Reading an antibody interface with a bacterial sulfurtransferase

How does an antibody cover a surface where charged and greasy side chains lie side by side? This largely helical site on a bacterial sulfurtransferase mixes arginine, lysine and aspartate with leucine, valine and proline. A binder has to displace water from the nonpolar parts without stranding the charges.

Target sequence: MTDHPLDTKGLQCPLPVLRARKAIRAIAIGETLTVEATDPGARKDFPAFCEATGNRLLSVGEQDGILRFVIERTA

Starting antibody Fv: VH: EVQLVQSGAEVKKPGASVKVSCKASGYISDVQYMHWVRQAPGQGLEWIGGIFLPSGNTIYRRKFQGRVTMTADTSTSTVYMELSSLRSEDTAVYYCARQDDIPLAYWGQGTLVTVSS VL: DVQVTQSPSSLSASVGDRVTITCRSSQSLLDSVGDNELSWYLHKPGKAPQLLIYEASNRASGVPDRFSGSGSGTDFTLTISSLQPEDFATYYCMQSYKSSFTFGQGTKVEIK

Structure prediction before any mutation:
């Protein structure tokens, strides 16, 4: 399973989701995108993004103030 | 095709509030941001802010922080922009504009808001 | 905040002329996936703005091929290869690289 990192630390809404949407379309179906974010809004935005786009949110984590979302491209 | 239909023109006095609606035909399940942009007479385009429709999270240009509120009603595919403490310099045509992959690809017809004593 | 500045602020041209408008950004607009977050819009009085170019060089659907965009990083250009009567309008660039989107001040293209 190929994983693709995306750094959105320091960015605020709408940028983390917009960058993630662009990045996930550039990877193959079945691959994953790991997004790092510091915007608190990302906690609500990324699950909503995955539901709206039909991509799968595999995990949500936080370490040292950094949110990490692992998203599988399924559509 | 995506179509954005805005509420009609408003005439307001200074200090009042205005709430403009923008209804999207055919809600798209993709990533949806709705933005608001205005143009005052003789001026350029000015971005006001936006709302991420799936989450309801908003971002506003600093100039409008504290005076603008954007909300969405996903059941009716309608977004609203409310601007309070109106001044004469808020006289402008207000546009809603939709973003998916492409920033501000679809635009509403515009709503003239006139603020006069 | 990212500032974008257009040049010229206005120009006069005739039908058939080649028109070039520039947009300069205070910082690079190249995002982490390799796209320039710069768009071009056409705006006529009484009408909604119309998207012409996105990601610096991609023509939006339905936009005639006489419109082209070029540039990367901080310097961008909109070119109209042969100006038509319907092209007399005000043109705006817009950056979407940072959260607070900003438009250039506009370039008014007037009939000579």
């Amino acid at each position: 399973m190929t994983d693709h990192p995306l750094d959105t630390k320091g960015l605020q809404c709408p940028l983390p989701v917009l960058r993630a949407r662009k990045a996930i379309r550039a990877i193959a179906i079945g691959e994953t995108l790991t997004v790092e974010a510091t915007d608190p809004g990302a906690r609500k935005d990324f699950p909503a993004f995955c539901e709206a786009t039909g991509n799968r949110l595999l995990s949500v984590g936080e370490q040292d103030g950094i949110l990490r979302f692992v998203i599988e491209r399924t559509a | 095709e995506v179509q954005l239909v805005q509420s009609g023109a408003e005439v307001k006095k200074p200090g009042a509030s205005v709430k403009v609606s923008c209804k999207a035909s055919g809600y798209i399940s993709d990533v949806q941001y709705m933005h608001w942009v205005r143009q005052a007479p003789g001026q350029g385009l000015e971005w006001i802010g936006g709302i991420f429709l799936p989450s309801g999270n908003t971002i506003y240009r600093r100039k409008f922080q504290g005076r603008v509120t954007m909300t969405a009603d996903t059941s009716t595919s309608t977004v609203y922009m409310e601007l309070s403490s109106l001044r004469s310099e808020d006289t402008a045509v207000y546009y809603c504009a939709r973003q998916d992959d492409i920033p501000l690809a679809y635009w509403g017809q515009g709503t003239l808001v006139t603020v006069s004593s | 905040d990212v500032q974008v500045t257009q040049s010229p602020s206005s120009l006069s041209a005739s039908v058939g002329d080649r028109v070039t408008i520039t947009c300069r950004s205070s910082q690079s607009l190249l995002d982490s996936v390799g796209d320039n977050e710069l768009s071009w819009y056409l705006h006529k009085p009484g009408k909604a703005p119309q998207l012409l170019i996105y990601e610096a060089s991609n023509r939006a659907s339905g936009v005639p091929d006489r419109f082209s965009g070029s540039g990367s990083g901080t310097d961008f250009t909109l070119t109209i290869s042969s100006l038509q009567p319907e092209d007399f309008a005000t043109y705006y660039c817009m950056q979407s690289y940072k959260s607070s989107f900003t438009f250039g001040q506009g370039t008014k293209v007037e009939i000579k």

All structures and binding effects here are computed, so experiments might tell a different story. Numbering is sequential along each chain. Antibody residues are marked heavy or light, and unmarked residues belong to the target. Each mutant is built on and compared with the running best, initially the starting design.

Problem: Heavy Asp101 forms salt bridges with Arg21 and Arg25, and light Asp35 with Lys22. What happens when heavy D101Q and light D35W remove both charges?

Solution: The pair is predicted to be neutral and is not kept. Heavy Gln101 lies against Arg21 and Lys22, light Trp35 against Lys22, and light Val33 now meets Arg19. New packing may offset the lost salt bridges.

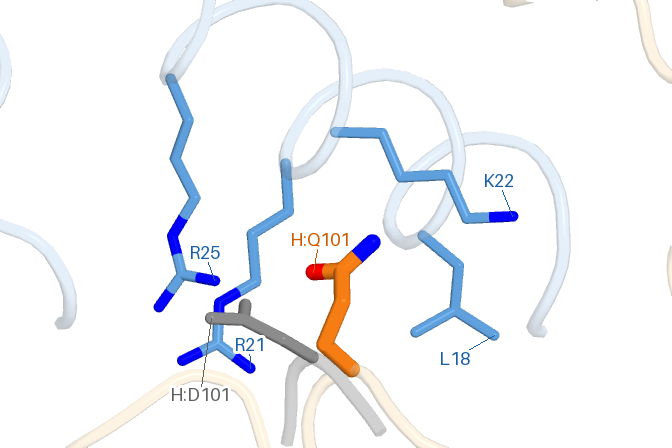
Heavy D101Q, with the old side chain gray, the new one orange, and target Arg21, Lys22 and Arg25 blue. Each close-up shows one of several predicted models, with close polar atoms joined by dashes; only those that persist from model to model count as bonds in the text.

Problem: Heavy Val31 rests on Arg21 and Phe49, while light Ser99 hydrogen-bonds to the backbone of Gln12 and Cys13. How do heavy V31Q and light S99L fare together?

Solution: This mutant scores below the running best and is dropped. Heavy Gln31 finds no lasting partner, light Leu99 trades the hydrogen bonds for contact with Pro14, and light Phe101 shifts from Pro14 to Leu15. Either substitution could be responsible.

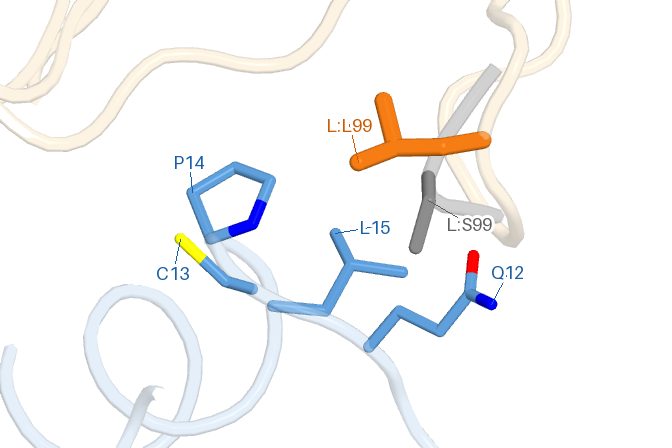
Light S99L beside Gln12, Cys13, Pro14 and Leu15.

Problem: What if light S99Y alone replaces that backbone-bonding serine?

Solution: The computed result is about level, so the serine stays. Light Tyr99 covers Gln12, Pro14 and Leu15, perhaps compensating for the lost hydrogen bonds. Light Phe101 again moves to Leu15, so that shift need not be costly.

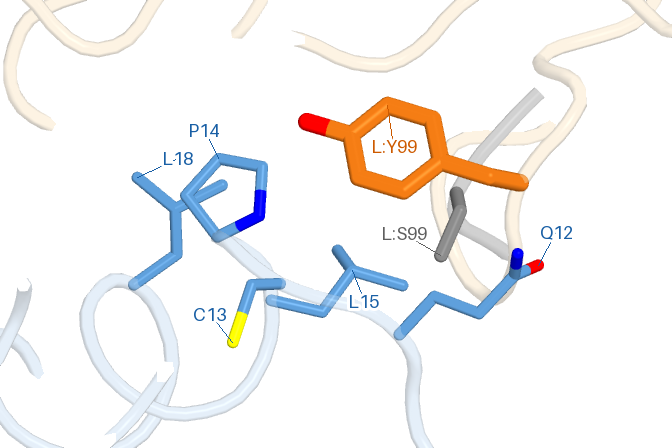
Light S99Y beside Gln12, Cys13, Pro14 and Leu15.

Problem: Heavy Asn57 hydrogen-bonds to Asp45 and the Gly41 backbone. What follows from combining heavy N57P with heavy V31I, which enlarges the valine on Arg21 and Phe49?

Solution: The combination is predicted to impair binding and is discarded. Heavy Ile31 extends its reach to Ala52 and Thr53, but heavy Pro57 merely leans on Cys13, and heavy Tyr33 loses its Pro14 hydrogen bond and Leu18 contact. Proline's inability to donate hydrogen bonds is a plausible cause, though neither substitution is isolated.

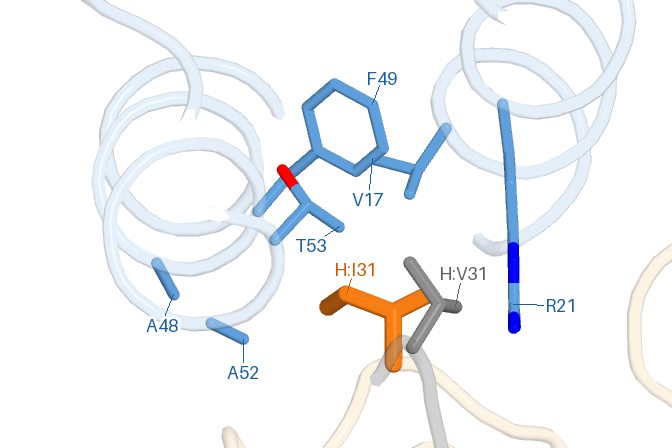
Heavy V31I among Arg21, Phe49, Ala52 and Thr53.

Problem: The ring of heavy Phe52 sits against Val17 and Asp45. How does the smaller, polar side chain of heavy F52N compare?

Solution: It underperforms in silico, so phenylalanine remains. Heavy Asn52 hydrogen-bonds to Asp45, but the ring's packing disappears and heavy Pro54 leaves Ala52. Nonpolar coverage seems worth more here than the added bond.

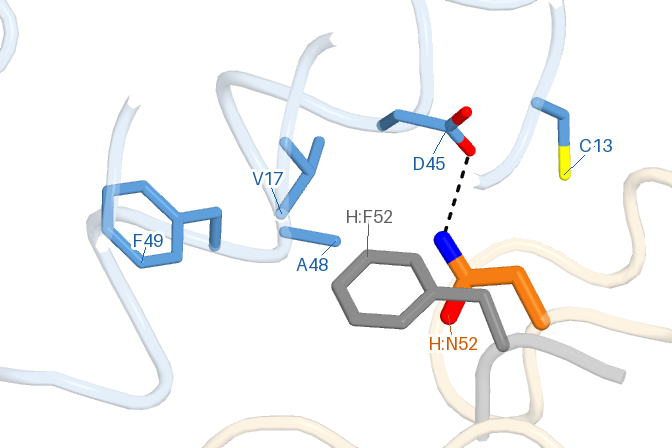
Heavy F52N with Val17, Asp45 and Phe49.

Problem: Heavy D101K reverses the charge that pairs with Arg21 and Arg25. What does that do?

Solution: The reversal is predicted to be neutral and is not adopted. The salt bridges vanish, heavy Lys101 sits near the like-charged Arg25, and heavy Asn57 loses its bond to Gly41. The contacts do not explain this tolerance, although water may screen the charges.

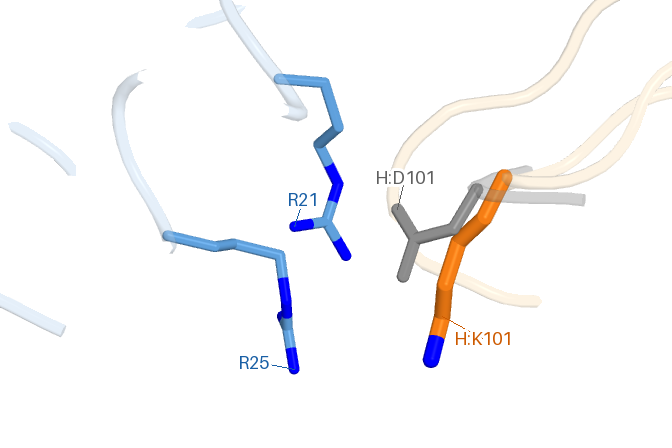
Heavy D101K facing Arg21 and Arg25.

Problem: Light Ser96 grazes Leu15 and Arg19, and light Lys98 grazes Leu15. What comes of making their loop more negative with light S96D and K98S?

Solution: The mutant scores about even with the running best, which stands. Both new residues only skim Leu15, and light Ser99 loses its bond to Cys13. The added acid apparently finds no partner.

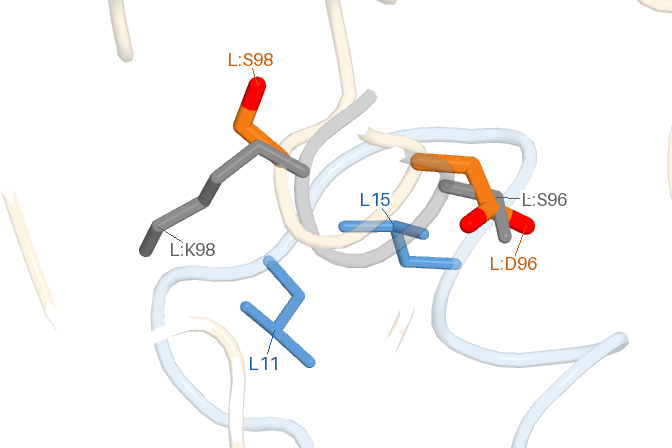
Light S96D and K98S near Leu11 and Leu15.

Problem: Light Val33 brushes Lys22, with which light Asp35 forms a salt bridge. How do light V33P and D35N perform?

Solution: They are computed to make little difference and are set aside. Light Pro33 has no steady contact, light Asn35 hardly reaches Lys22, and light Asp31 also loses its bridge to that lysine. The remaining nearby acids may suffice.

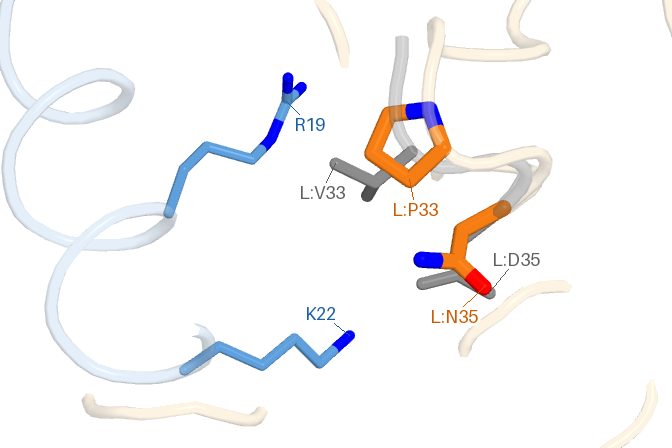
Light D35N and V33P near Arg19 and Lys22, with the old binder overlaid on the new pose.

Problem: Heavy V31P puts a rigid ring in place of the valine on Arg21 and Phe49. Does it matter?

Solution: The predicted effect is neutral, and valine is retained. Heavy Pro31 touches Phe49, Ala52 and Thr53, and its backbone hydrogen-bonds to Arg21. Another compact nonpolar residue can apparently serve here.

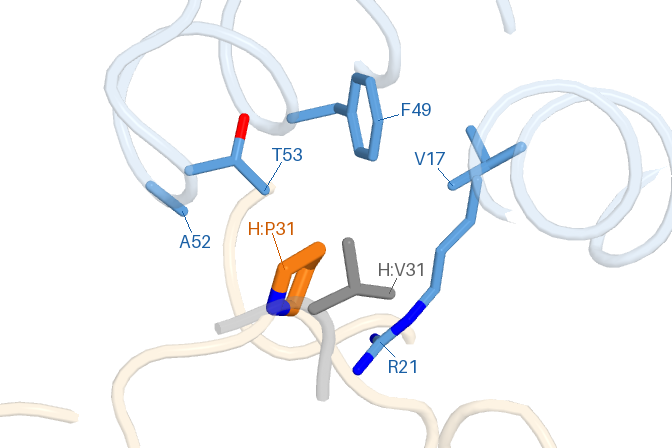
Heavy V31P among Arg21, Phe49, Ala52 and Thr53.

Problem: Heavy Gln99 lies against Leu18. What does the more hydrophobic heavy Q99M do?

Solution: It roughly ties in silico and is not carried forward. Heavy Met99 meets both Leu18 and Pro14, but the extra contact seems to add little.

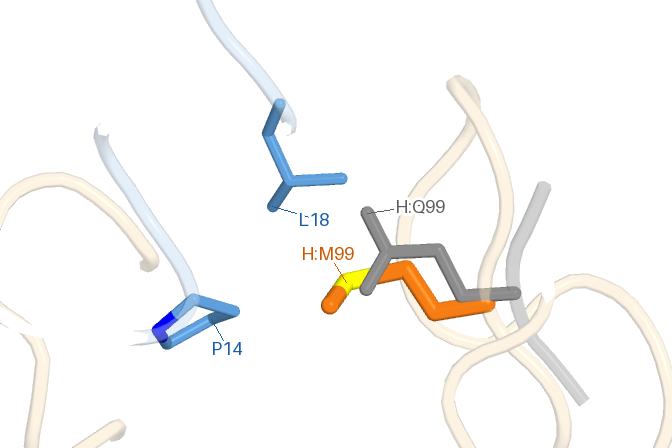
Heavy Q99M beside Pro14 and Leu18.

Problem: Heavy Pro54 rests on Ala48 and Ala52. How does heavy P54L fare?

Solution: It is predicted to be neutral, leaving the running best unchanged. Heavy Leu54 only brushes the alanines. Neighboring gains and losses may cancel: heavy His35 reaches Pro14 and heavy Ile59 reaches Gln12, while heavy Phe52 leaves Val17.

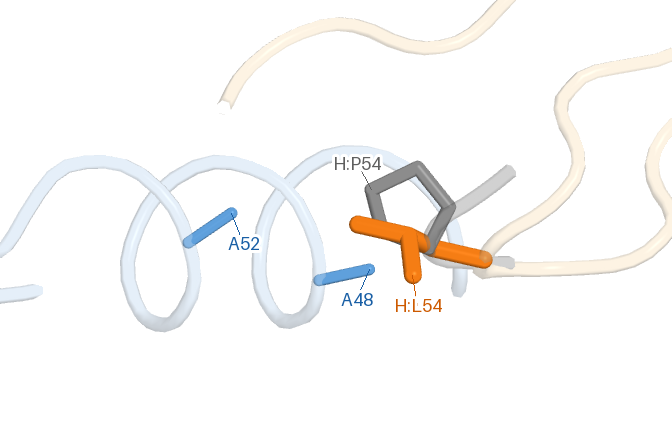
Heavy P54L opposite Ala48 and Ala52.

Problem: Light Glu37 pairs with Lys22. What results from shortening it through light E37D?

Solution: Predicted binding is about the same, so glutamate stays. Light Asp37 bridges to Arg19 as well as Lys22. The cost of stripping water from the charges may cancel the added attraction.

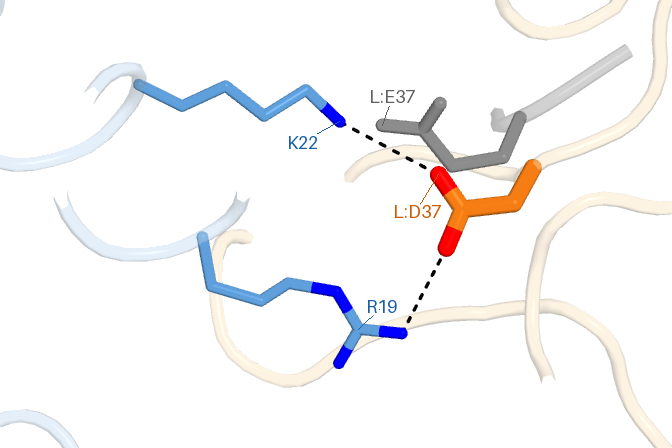
Light E37D with Arg19 and Lys22.

Problem: Heavy Ser29 has no steady target contact, and light Val33 only grazes Lys22. What happens with the larger side chains of heavy S29H and light V33F?

Solution: This mutant outperforms the running best in silico and replaces it. Light Phe33 spreads over Leu6, Arg19, Lys22 and Ala23, while heavy His29 has no lasting partner. The phenyl ring is the likelier contributor, since even arginine and lysine offer hydrocarbon stems to pack against.

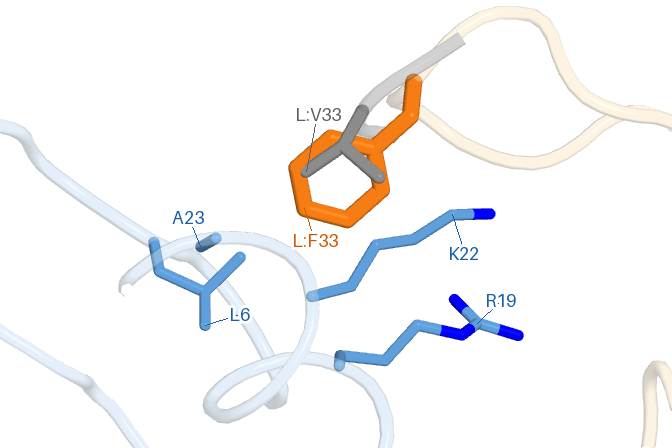
Light V33F with Leu6, Arg19, Lys22 and Ala23.

Problem: Light Lys98 still just skims Leu15. Does light K98N change anything in this background?

Solution: It is computed to be neutral and is left out. Light Asn98 also skims Leu15, while light Phe101 loses contact with Pro14. As with the earlier serine, the position looks peripheral.

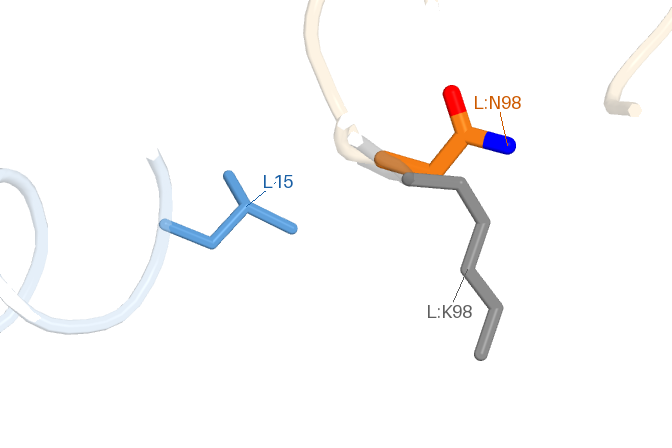
Light K98N near Leu15.

Problem: Heavy Tyr33 contacts Cys13, Pro14 and Leu18 and hydrogen-bonds to the Pro14 backbone. What happens when heavy Y33F removes its hydroxyl?

Solution: The substitution is predicted to improve binding and joins the running best. Heavy Phe33 settles against Pro14, Val17 and Leu18. In so nonpolar a patch, the hydrogen bond may not have repaid the cost of burying a hydroxyl.

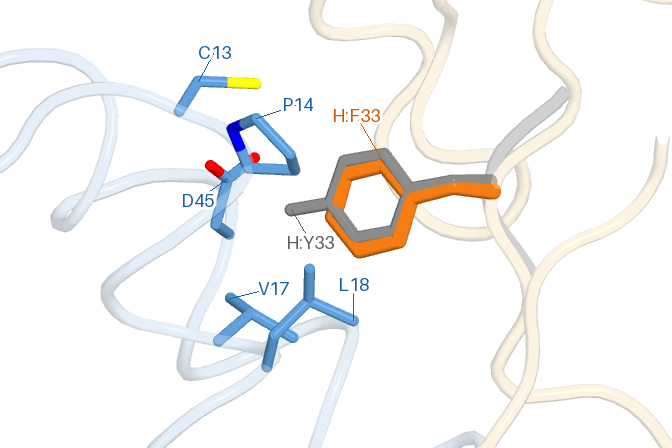
Heavy Y33F among Cys13, Pro14, Val17 and Leu18.

Problem: Heavy His29 makes no steady contact with the target. What does reverting it with heavy H29S do?

Solution: The reversion scores about level, so histidine stays. Heavy Ser29 likewise has no lasting partner. This points to light V33F as the source of the earlier pair's predicted gain.

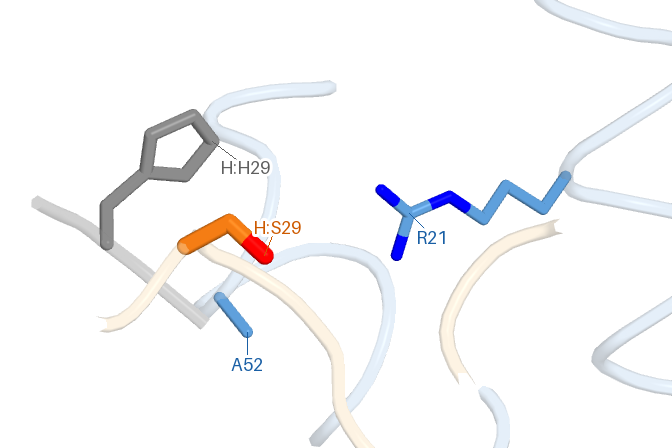
Heavy H29S with Arg21 and Ala52.

Problem: Heavy P54N puts a polar residue in place of the proline on Ala48 and Ala52. How does it compare?

Solution: It is computed to be favorable and is kept. Heavy Asn54 only grazes the alanines, while heavy Asp30 gains Ala52 and heavy Ile59 gains Gln12. Backbone hydrogen bonds from heavy Val31 to Arg21 and heavy Ser55 to Lys44 lapse, and heavy Phe52 leaves Phe49. These contacts do not clearly explain the gain. Simply removing proline may not either, since leucine was neutral in the earlier background.

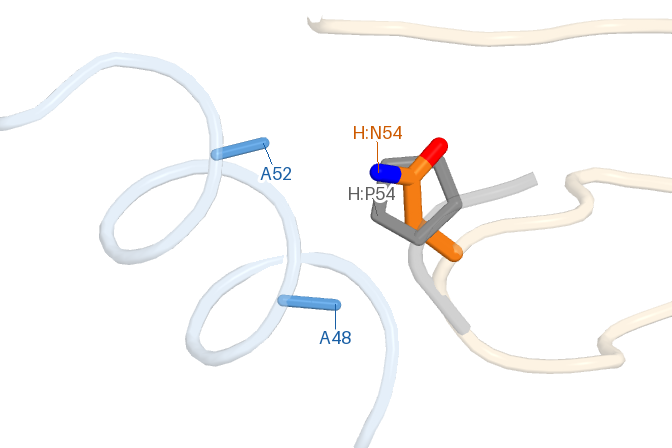
Heavy P54N opposite Ala48 and Ala52.

The overall best design carries heavy S29H, Y33F and P54N with light V33F. It scores far above the start, and its interface is predicted with confidence. In this model, heavy His29 does hydrogen-bond to Arg21.

Final sequence: VH: EVQLVQSGAEVKKPGASVKVSCKASGYIHDVQFMHWVRQAPGQGLEWIGGIFLNSGNTIYRRKFQGRVTMTADTSTSTVYMELSSLRSEDTAVYYCARQDDIPLAYWGQGTLVTVSS VL: DVQVTQSPSSLSASVGDRVTITCRSSQSLLDSFGDNELSWYLHKPGKAPQLLIYEASNRASGVPDRFSGSGSGTDFTLTISSLQPEDFATYYCMQSYKSSFTFGQGTKVEIK

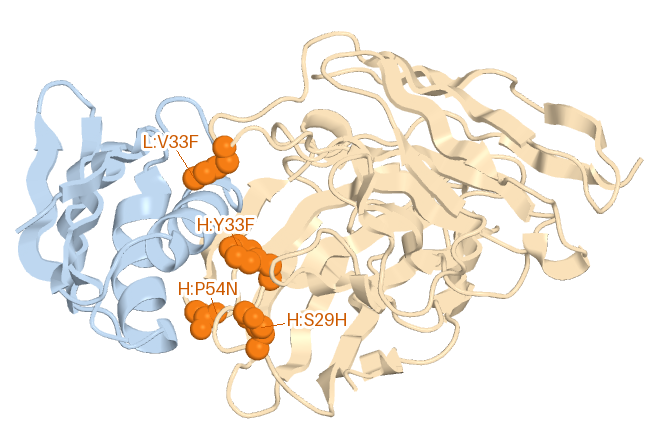
The final complex, with the target pale blue, the binder pale orange, and side chains that differ from the start as orange spheres.

What, then, does this target want? The predictions favor aromatic rings on its nonpolar surfaces: heavy Phe33 on Pro14, Val17 and Leu18, heavy Phe52 on Val17, and light Phe33 across Arg19, Lys22 and Ala23. Valine or proline at heavy position 31 suits Phe49, and asparagine is preferred to proline at heavy position 54. Small polar residues supply hydrogen bonds, with heavy Ser55 and heavy Asn57 facing Asp45, and light Ser99 facing the Cys13 backbone.

Acids complement the basic helix, with heavy Asp30 and heavy Asp101 at Arg21, and light positions 31, 35, 37 and 55 around Lys22. Yet the salt bridges removed or added here change predicted binding little, so more charge looks less promising than better packing. The predictions argue against exchanging the heavy Phe52 ring for a small polar group. Less certainly, because each was tested only in a pair, they also discourage glutamine at heavy position 31 and proline at heavy position 57.